# Substitutions in a nanobody modeled against toxin RelG

The starting design was a 125-residue nanobody that sat across a helical face and the neighboring strands of its target, toxin RelG from Bacillota.

Target sequence: MRYNVVFSKTALKQLKKMDNYTKLMLVNWIEKNLGNCEDPRIYGKALKGNLKNQWRYRVGDYRILCNIEDDKLIILVINVGHRREIYK

Starting nanobody: QVQLQESGGGLVQAGGSLRLSCAASGRTDSIDAMGWFRKAPGKEREFVAAIDSLDVLTYYADSVKGRFAFSRDNAKNTVYLQMNSLKPEDTAVYYCVAQDSGNISLTPQEFYDYWGQGTQVTVSS

This is the structural model for those sequences.
């Protein structure tokens, strides 16, 4: 069973605002490590302790916030941003 | 809703080039991504290339990287697929595709709600 990465419009707009190097680095990381993966939870951590579908990945100073939809085999990228700006 | 019309297919010798066009009409302001799939005889539909409307993601299938180039008109209603160094294995019906669901996944065919009728590309040896 393999997961598909899906980008929210919010995540795409956040990536659009980044410099091209940072955008490409993050997109490449997502596709390499999450694209067509069998286990989306190998990397990262649960965003809240008992909410296993809300997941966070760390790439340098950046964070990738996802909702993992196991019934649909989807990793929905909700937000991407610098660690100092992404948590509210 | 959205209608897609492909053009530019035809017969070409191996090593040659073709440029496919796809014009979108209807509710084109709702399009979040456009791309191309192809169907060869005896094979399932396969992803070729796609781009999102914000120009953040541009994906190519490994089999066409370096040979095919996707581009979009400034008007955002027409996309092109420049196909260079064509091989007999590229023979297929090429479909223009679009999605408007807000959330975007570029490679799985089930994420595309709109499909053109297809244009035949035949590459002879």
């Amino acid at each position: 069973m393999r997961y598909n990465v899906v980008f929210s419009k919010t995540a795409l707009k956040q990536l659009k605002k980044m410099d091209n190097y940072t955008k490409l680095m993050l997109v490449n990381w997502i596709e390499k490590n999450l694209g067509n993966c069998e286990d989306p939870r190998i990397y990262g951590k649960a965003l809240k302790g008992n909410l296993k579908n809300q997941w966070r990945y760390r790439v340098g100073d950046y964070r990738i916030l996802c909702n993992i939809e196991d019934d649909k085999l989807i990793i929905l990228v909700i937000n991407v941003g610098h660690r100092r700006e992404i948590y509210k | 809703q959205v209608q897609l019309q492909e053009s530019g297919g035809g017969l070409v010798q191996a090593g040659g080039s073709l440029r496919l066009s796809c014009a979108a009409s209807g509710r084109t302001d709702s399009i979040d991504a456009m791309g191309w799939f192809r169907k060869a005889p005896g094979k399932e539909r396969e992803f070729v290339a796609a781009i999102d409307s914000l120009d953040v993601l541009t994906y190519y299938a490994d089999s066409v990287k370096g040979r095919f180039a996707f581009s979009r008109d400034n008007a955002k209603n027409t996309v092109y697929l420049q196909m260079n160094s064509l091989k007999p294995e590229d023979t297929a019906v090429y479909y223009c595709v679009a999605q408007d669901s807000g959330n975007i996944s570029l490679t799985p065919q089930e994420f595309y709600d709109y499909w053109g009728q297809g244009t035949q590309v035949t590459v002879s040896s």

All structures and binding effects here were computed, and none was tested experimentally. Numbering runs sequentially along each chain, not by an antibody scheme.

On the helical face, CDR2 residues Leu54, Val56 and Leu57 gathered around target Leu12, with Val56 also reaching Leu15, Lys16 and Lys23, and Leu57 reaching Phe7 and Val27. Binder Tyr59 hydrogen-bonded to target Glu31, and Asp32 of CDR1 formed a salt bridge with target Lys9. CDR3 followed the strand from target Asn4 to Phe7, with binder Ile104 making a main-chain hydrogen bond to Phe7.

Each variant was built on and compared with the parent, the best design up to that point.

## D55Y+L57Q+S105G+P108V

Variant D55Y+L57Q+S105G+P108V was predicted to lower affinity sharply and was discarded. It could not be placed reliably on the target. Binder Leu57 had covered target Phe7, Leu12 and Val27, and Ser105 had hydrogen-bonded to the Val5 backbone. A polar glutamine and a flexible glycine may have weakened both sites, though neither was isolated.

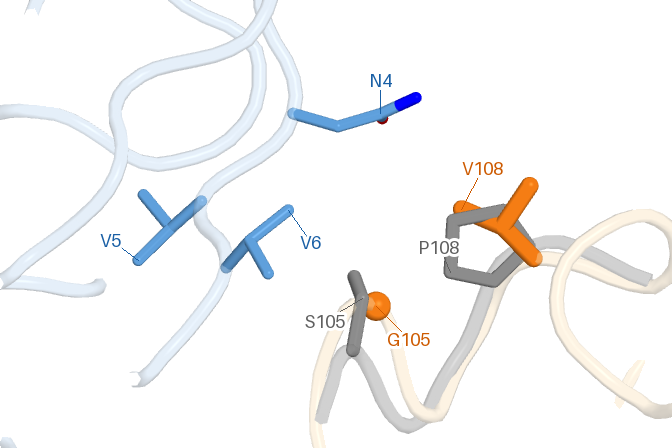
S105G and P108V on the parent's pose near target Asn4, Val5 and Val6, with old side chains gray, new ones orange and target residues blue. In every panel, a dashed line is a polar contact in that particular model; a bond that most other predictions lack is treated as absent in the text.

## D32N+G102D+S105Q

Introducing D32N+G102D+S105Q decreased predicted affinity, so the parent stayed. Binder Asn32 traded the salt bridge with target Lys9 for a hydrogen bond, and Asp102 gained a main-chain bond to that lysine. Gln105 lacked serine's bond to target Val5, while binder Phe111 lost contact with Val6 and Ile74. The losses may have outweighed the gain.

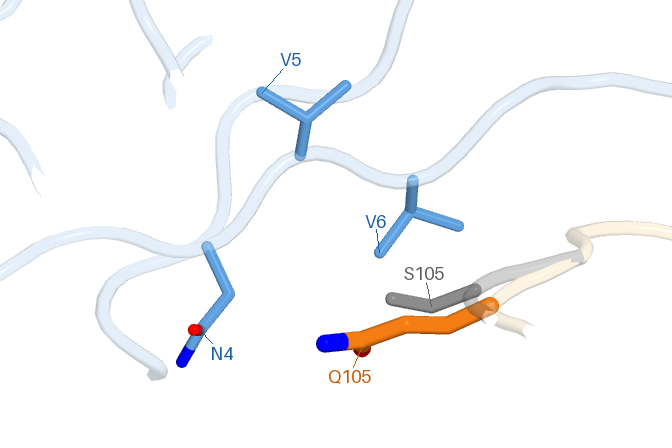
S105Q beside target Asn4, Val5 and Val6.

## D52Q+L54I+N103G+I104L

Judged against the parent, D52Q+L54I+N103G+I104L gave greatly diminished predicted binding and was dropped. No dependable complex emerged. Binder Leu54 and Ile104 had both rested on target Leu12, and Asn103 on Val6 and Leu76, so altered branching and a missing side chain could have disturbed both loops.

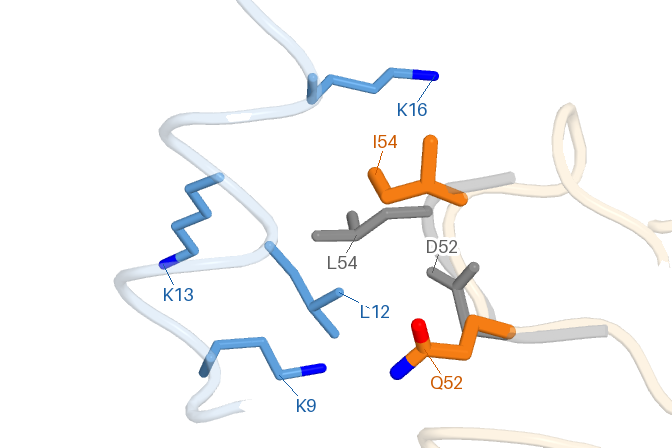
L54I and D52Q on the parent's pose, with target Lys9, Leu12, Lys13 and Lys16.

## D52E+L54V+V56I+I104T

With D52E+L54V+V56I+I104T applied, binding was expected to fall steeply, and the parent was retained. The binding mode was again uncertain. Every changed position bordered target Leu12, suggesting that its surroundings tolerated little combined change in size and polarity.

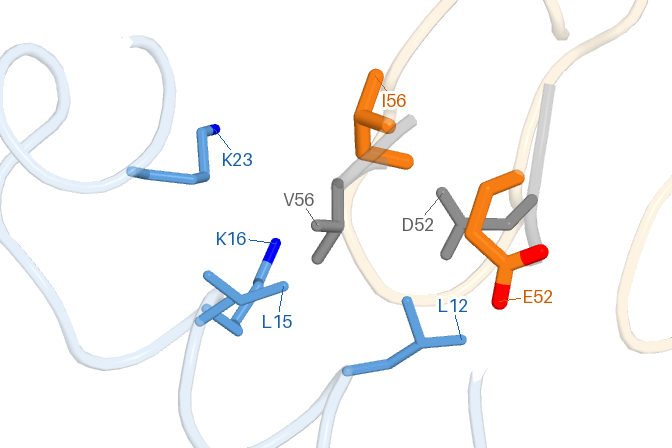
V56I and D52E on the parent's pose, with target Leu12, Leu15, Lys16 and Lys23.

## I104L

Modeled binding after I104L deteriorated, and isoleucine was kept. Binder Leu104 preserved both the main-chain bond to target Phe7 and the contact with Leu12, so the contacts did not explain the decline. Isoleucine's beta-branched side chain may better favor the extended backbone needed alongside a strand.

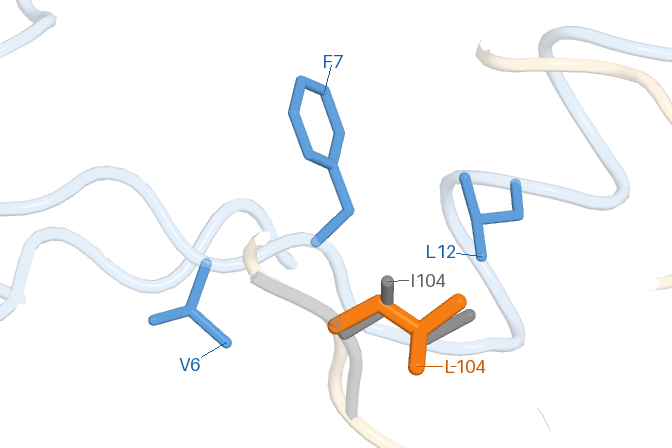
I104L beside target Val6, Phe7 and Leu12.

## P108L

Variant P108L was predicted to leave affinity about the same and was not adopted. Leucine met target Asn4 as proline had. Binder Ser105 lost its contacts with target Val5 and Val6, and Phe111 its contact with Ile74, apparently at little net cost.

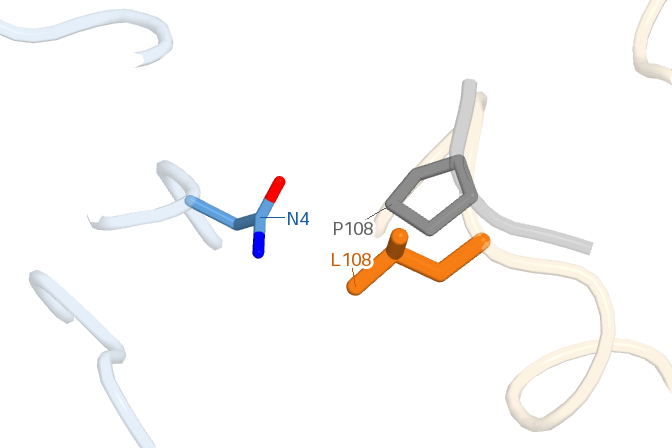
P108L beside target Asn4.

## D32N+N103R+S105Q+F111Y

Introducing D32N+N103R+S105Q+F111Y increased predicted affinity, and this variant became the parent. Binder Arg103 gave up asparagine's contact with target Val6, kept Leu76 and reached Glu69 to form a salt bridge. Asn32 hydrogen-bonded to target Lys9, which binder Ile104 now also touched. Gln105 lay against target Val6, while Tyr111 only grazed Val6 and Ile74.

Because D32N and S105Q had already appeared in a losing variant, the new salt bridge was an attractive explanation, although N103R was never tested alone.

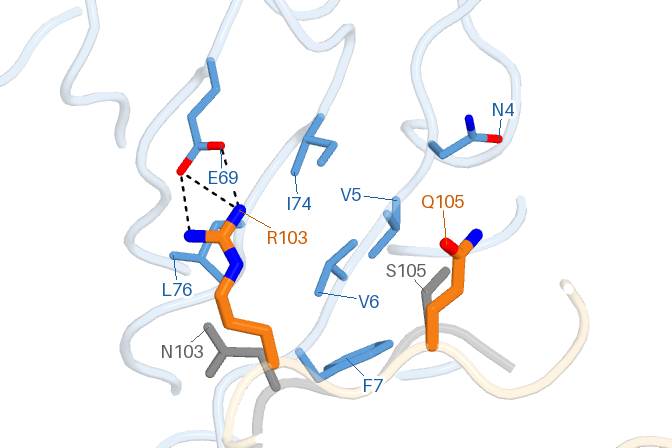
N103R and S105Q with target Asn4 to Phe7, Glu69, Ile74 and Leu76.

## N32E+V56A+L57E+Y59R

Compared with the new parent, N32E+V56A+L57E+Y59R gave far weaker predicted binding and was rejected. The model found no convincing placement. Binder Glu32 and Arg59 were complementary in charge to target Lys9 and Glu31, but shrinking Val56 and putting a carboxylate where Leu57 had covered Phe7, Leu12 and Val27 probably cost more than charge pairing could repay.

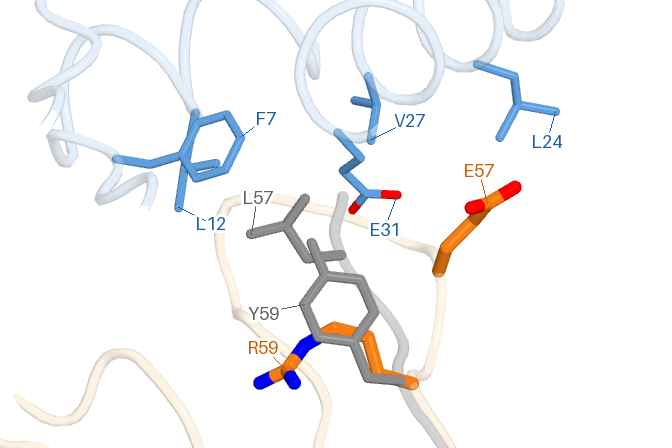
Y59R and L57E on the parent's pose, with target Phe7, Leu12, Leu24, Val27 and Glu31.

## D100T+G102D+E110S

With D100T+G102D+E110S applied, binding was predicted to be enhanced, and all three substitutions were carried forward. The contacts offered no clear reason. Binder positions 100 and 110 had no persistent target contact before or after, and Asp102 kept the main-chain bond to target Lys9 that glycine made in this parent. Moving negative charge toward that lysine, or restraining the loop, may have helped.

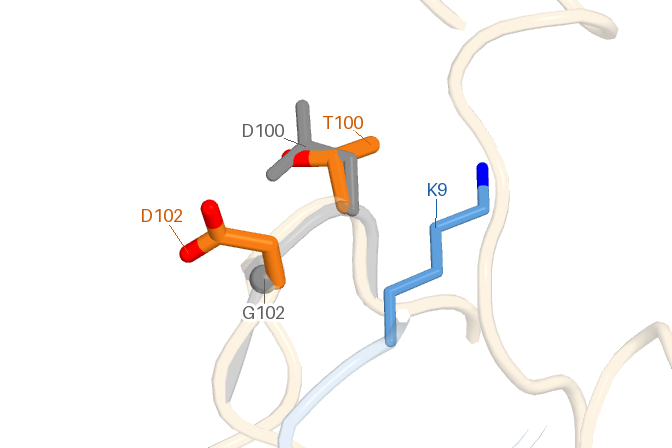
G102D and D100T with target Lys9.

## P108L on the updated parent

Predicted binding after P108L improved this time, and the leucine was kept. In this parent, binder Pro108 no longer touched the target consistently, and leucine restored the contact with Asn4. That may be why a previously neutral substitution helped once the surrounding loop had changed.

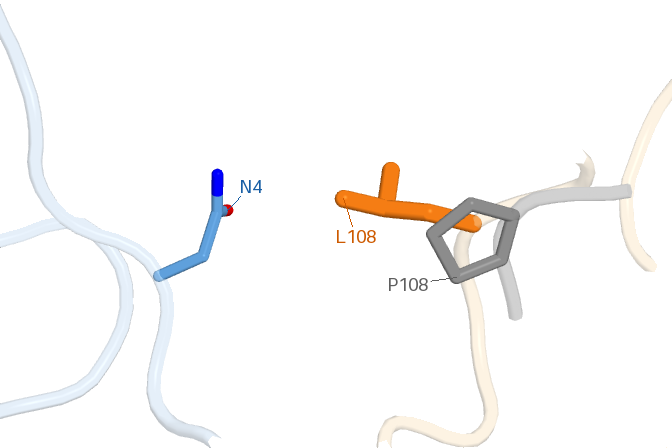
P108L next to target Asn4.

## V56E

Variant V56E was predicted to be strongly affinity-lowering and was discarded. No reliable arrangement of the complex remained. Binder Val56 had nestled among target Leu12, Leu15, Lys16 and Lys23. The lysines might seem to invite an acid, but their stems are hydrocarbon, and glutamate would probably have had to bury its charge beside the leucines.

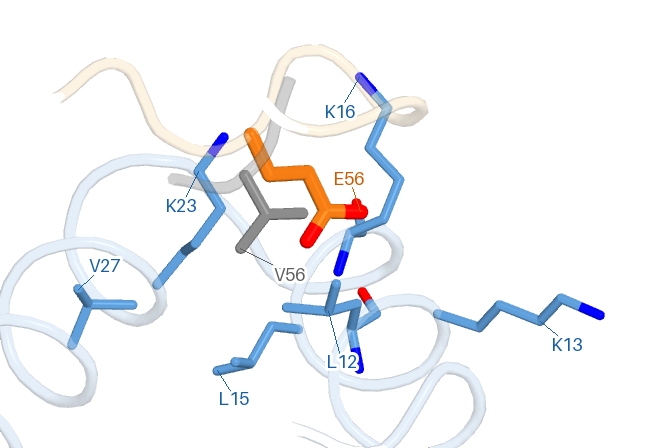
V56E on the parent's pose, with target Leu12, Lys13, Leu15, Lys16, Lys23 and Val27.

## L57Y+D102N+R103K+Y111E

Introducing L57Y+D102N+R103K+Y111E greatly decreased predicted affinity, so the parent stood. The nanobody shifted on the target. Binder Tyr57 lost target Leu12 and hydrogen-bonded to Glu31, while Tyr59 lost its bond to that glutamate. Lys103 did not reproduce arginine's salt bridge with target Glu69, and Glu111 left Val6. Binder Asn102 and Asn32 both lost their bonds to target Lys9. The damage was too widespread to assign to one substitution.

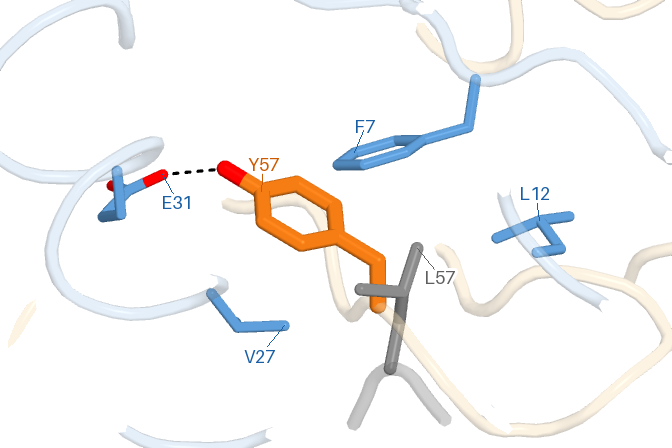
L57Y with target Phe7, Leu12, Val27 and Glu31.

## V56K

Relative to the parent, V56K gave severely diminished predicted binding and was dropped. Its position on the target was unresolved. Repulsion from target Lys16 and Lys23 could have contributed, but since glutamate had also fared badly, the simpler inference was that this site needed a compact, nonpolar side chain.

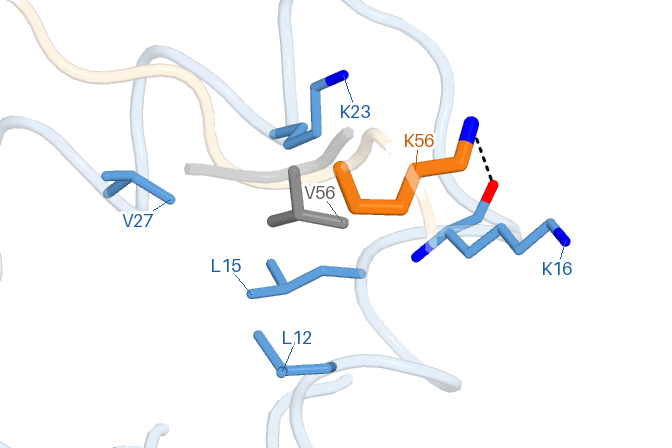
V56K among target Leu12, Leu15, Lys16, Lys23 and Val27.

## Y59K

With Y59K applied, predicted binding was roughly maintained, and tyrosine stayed. Binder Tyr59 had lain against target Glu31 and hydrogen-bonded to it, whereas lysine only brushed it. Either that bond contributed little, or longer-range attraction between the opposite charges compensated.

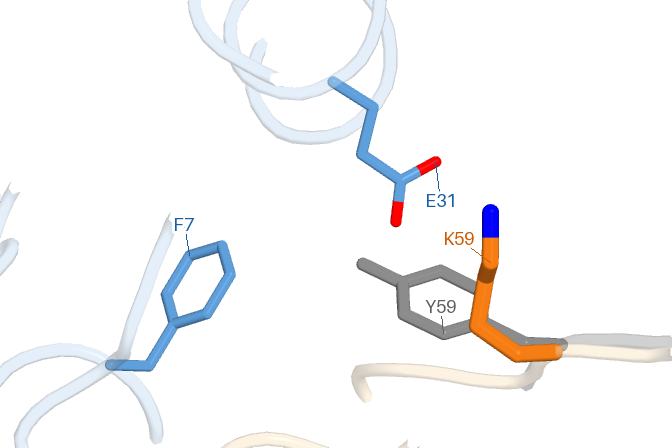
Y59K near target Phe7 and Glu31.

## L57Q+Y59H+I104L

Modeled binding after L57Q+Y59H+I104L deteriorated greatly, and the variant was rejected. Binder His59 kept the hydrogen bond to target Glu31, but Gln57 lost Val27 and Leu104 lost Lys9. I104L had been unfavorable alone, and a polar amide against target Phe7 and Leu12 plausibly added to the penalty.

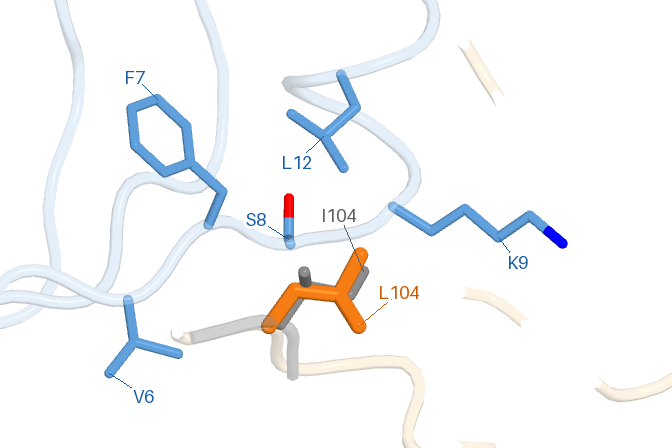
I104L with target Val6, Phe7, Ser8, Lys9 and Leu12.

## N32D+L54R+I104L

Variant N32D+L54R+I104L was predicted to lower affinity and was not kept. Binder Asp32 regained the salt bridge with target Lys9, and Arg54 preserved leucine's contacts but brought positive charge close to Lys13. Binder Leu104 again lost target Lys9, and Asp52 lost a contact with Leu12. With I104L present, the cost of the arginine could not be separated out.

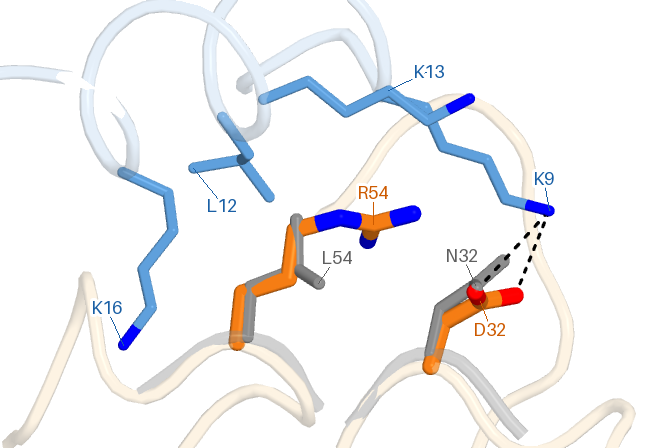
L54R and N32D with target Lys9, Leu12, Lys13 and Lys16.

## N32L+L57F+Y59Q+R103L

Introducing N32L+L57F+Y59Q+R103L sharply decreased predicted affinity, leaving the parent in place. Binder Phe57 additionally reached target Leu15, and Leu103 picked up Val6. However, the hydrogen bonds from positions 32 and 59 to target Lys9 and Glu31 disappeared, as did the salt bridge with Glu69. Extra hydrophobic contact apparently did not replace these polar interactions.

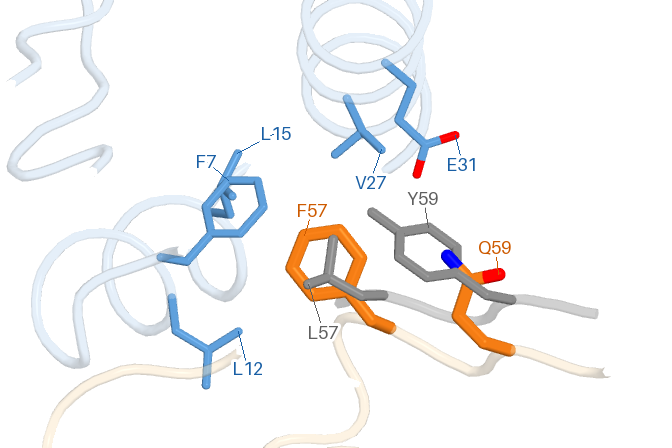
L57F and Y59Q with target Phe7, Leu12, Leu15, Val27 and Glu31.

## The final design and what RelG favored

The best design carried D32N+D100T+G102D+N103R+S105Q+P108L+E110S+F111Y. It was predicted to bind far better than the start, with a confidently modeled interface.

Final nanobody: QVQLQESGGGLVQAGGSLRLSCAASGRTDSINAMGWFRKAPGKEREFVAAIDSLDVLTYYADSVKGRFAFSRDNAKNTVYLQMNSLKPEDTAVYYCVAQTSDRIQLTLQSYYDYWGQGTQVTVSS

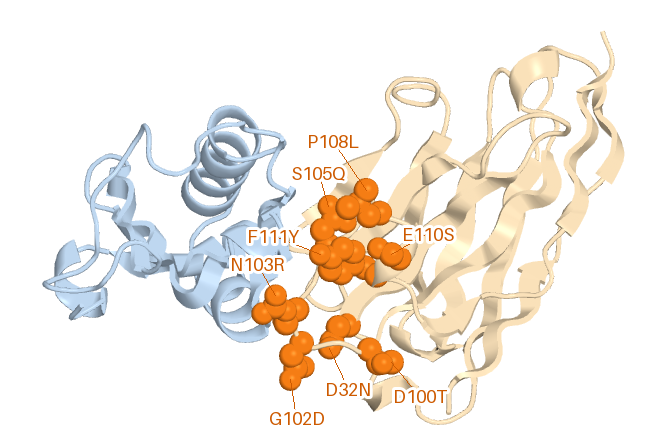
The final complex, with the target pale blue, the binder pale orange and side chains that differ from the start as orange spheres.

The predictions favored a closely fitted hydrophobic center around target Leu12, supplied by binder Leu54, Val56, Leu57 and Ile104. The evidence was firmest for valine at 56 and isoleucine at 104, since the other two were changed only in combinations.

Around that center, they favored polar partners: binder Asn32 and the backbone of Asp102 for target Lys9, and Arg103 for Glu69, despite the nearby Lys72. Along the target strand, binder Gln105 and Tyr111 covered Val6, and Leu108 reached Asn4 with a benefit that depended on the remodeled loop. Position 59, facing target Glu31, accepted tyrosine or lysine.

The predictions argued against either charge at binder position 56, leucine at 104, combinations that put polar residues at 57, and wholesale replacement of the polar rim with hydrophobic side chains.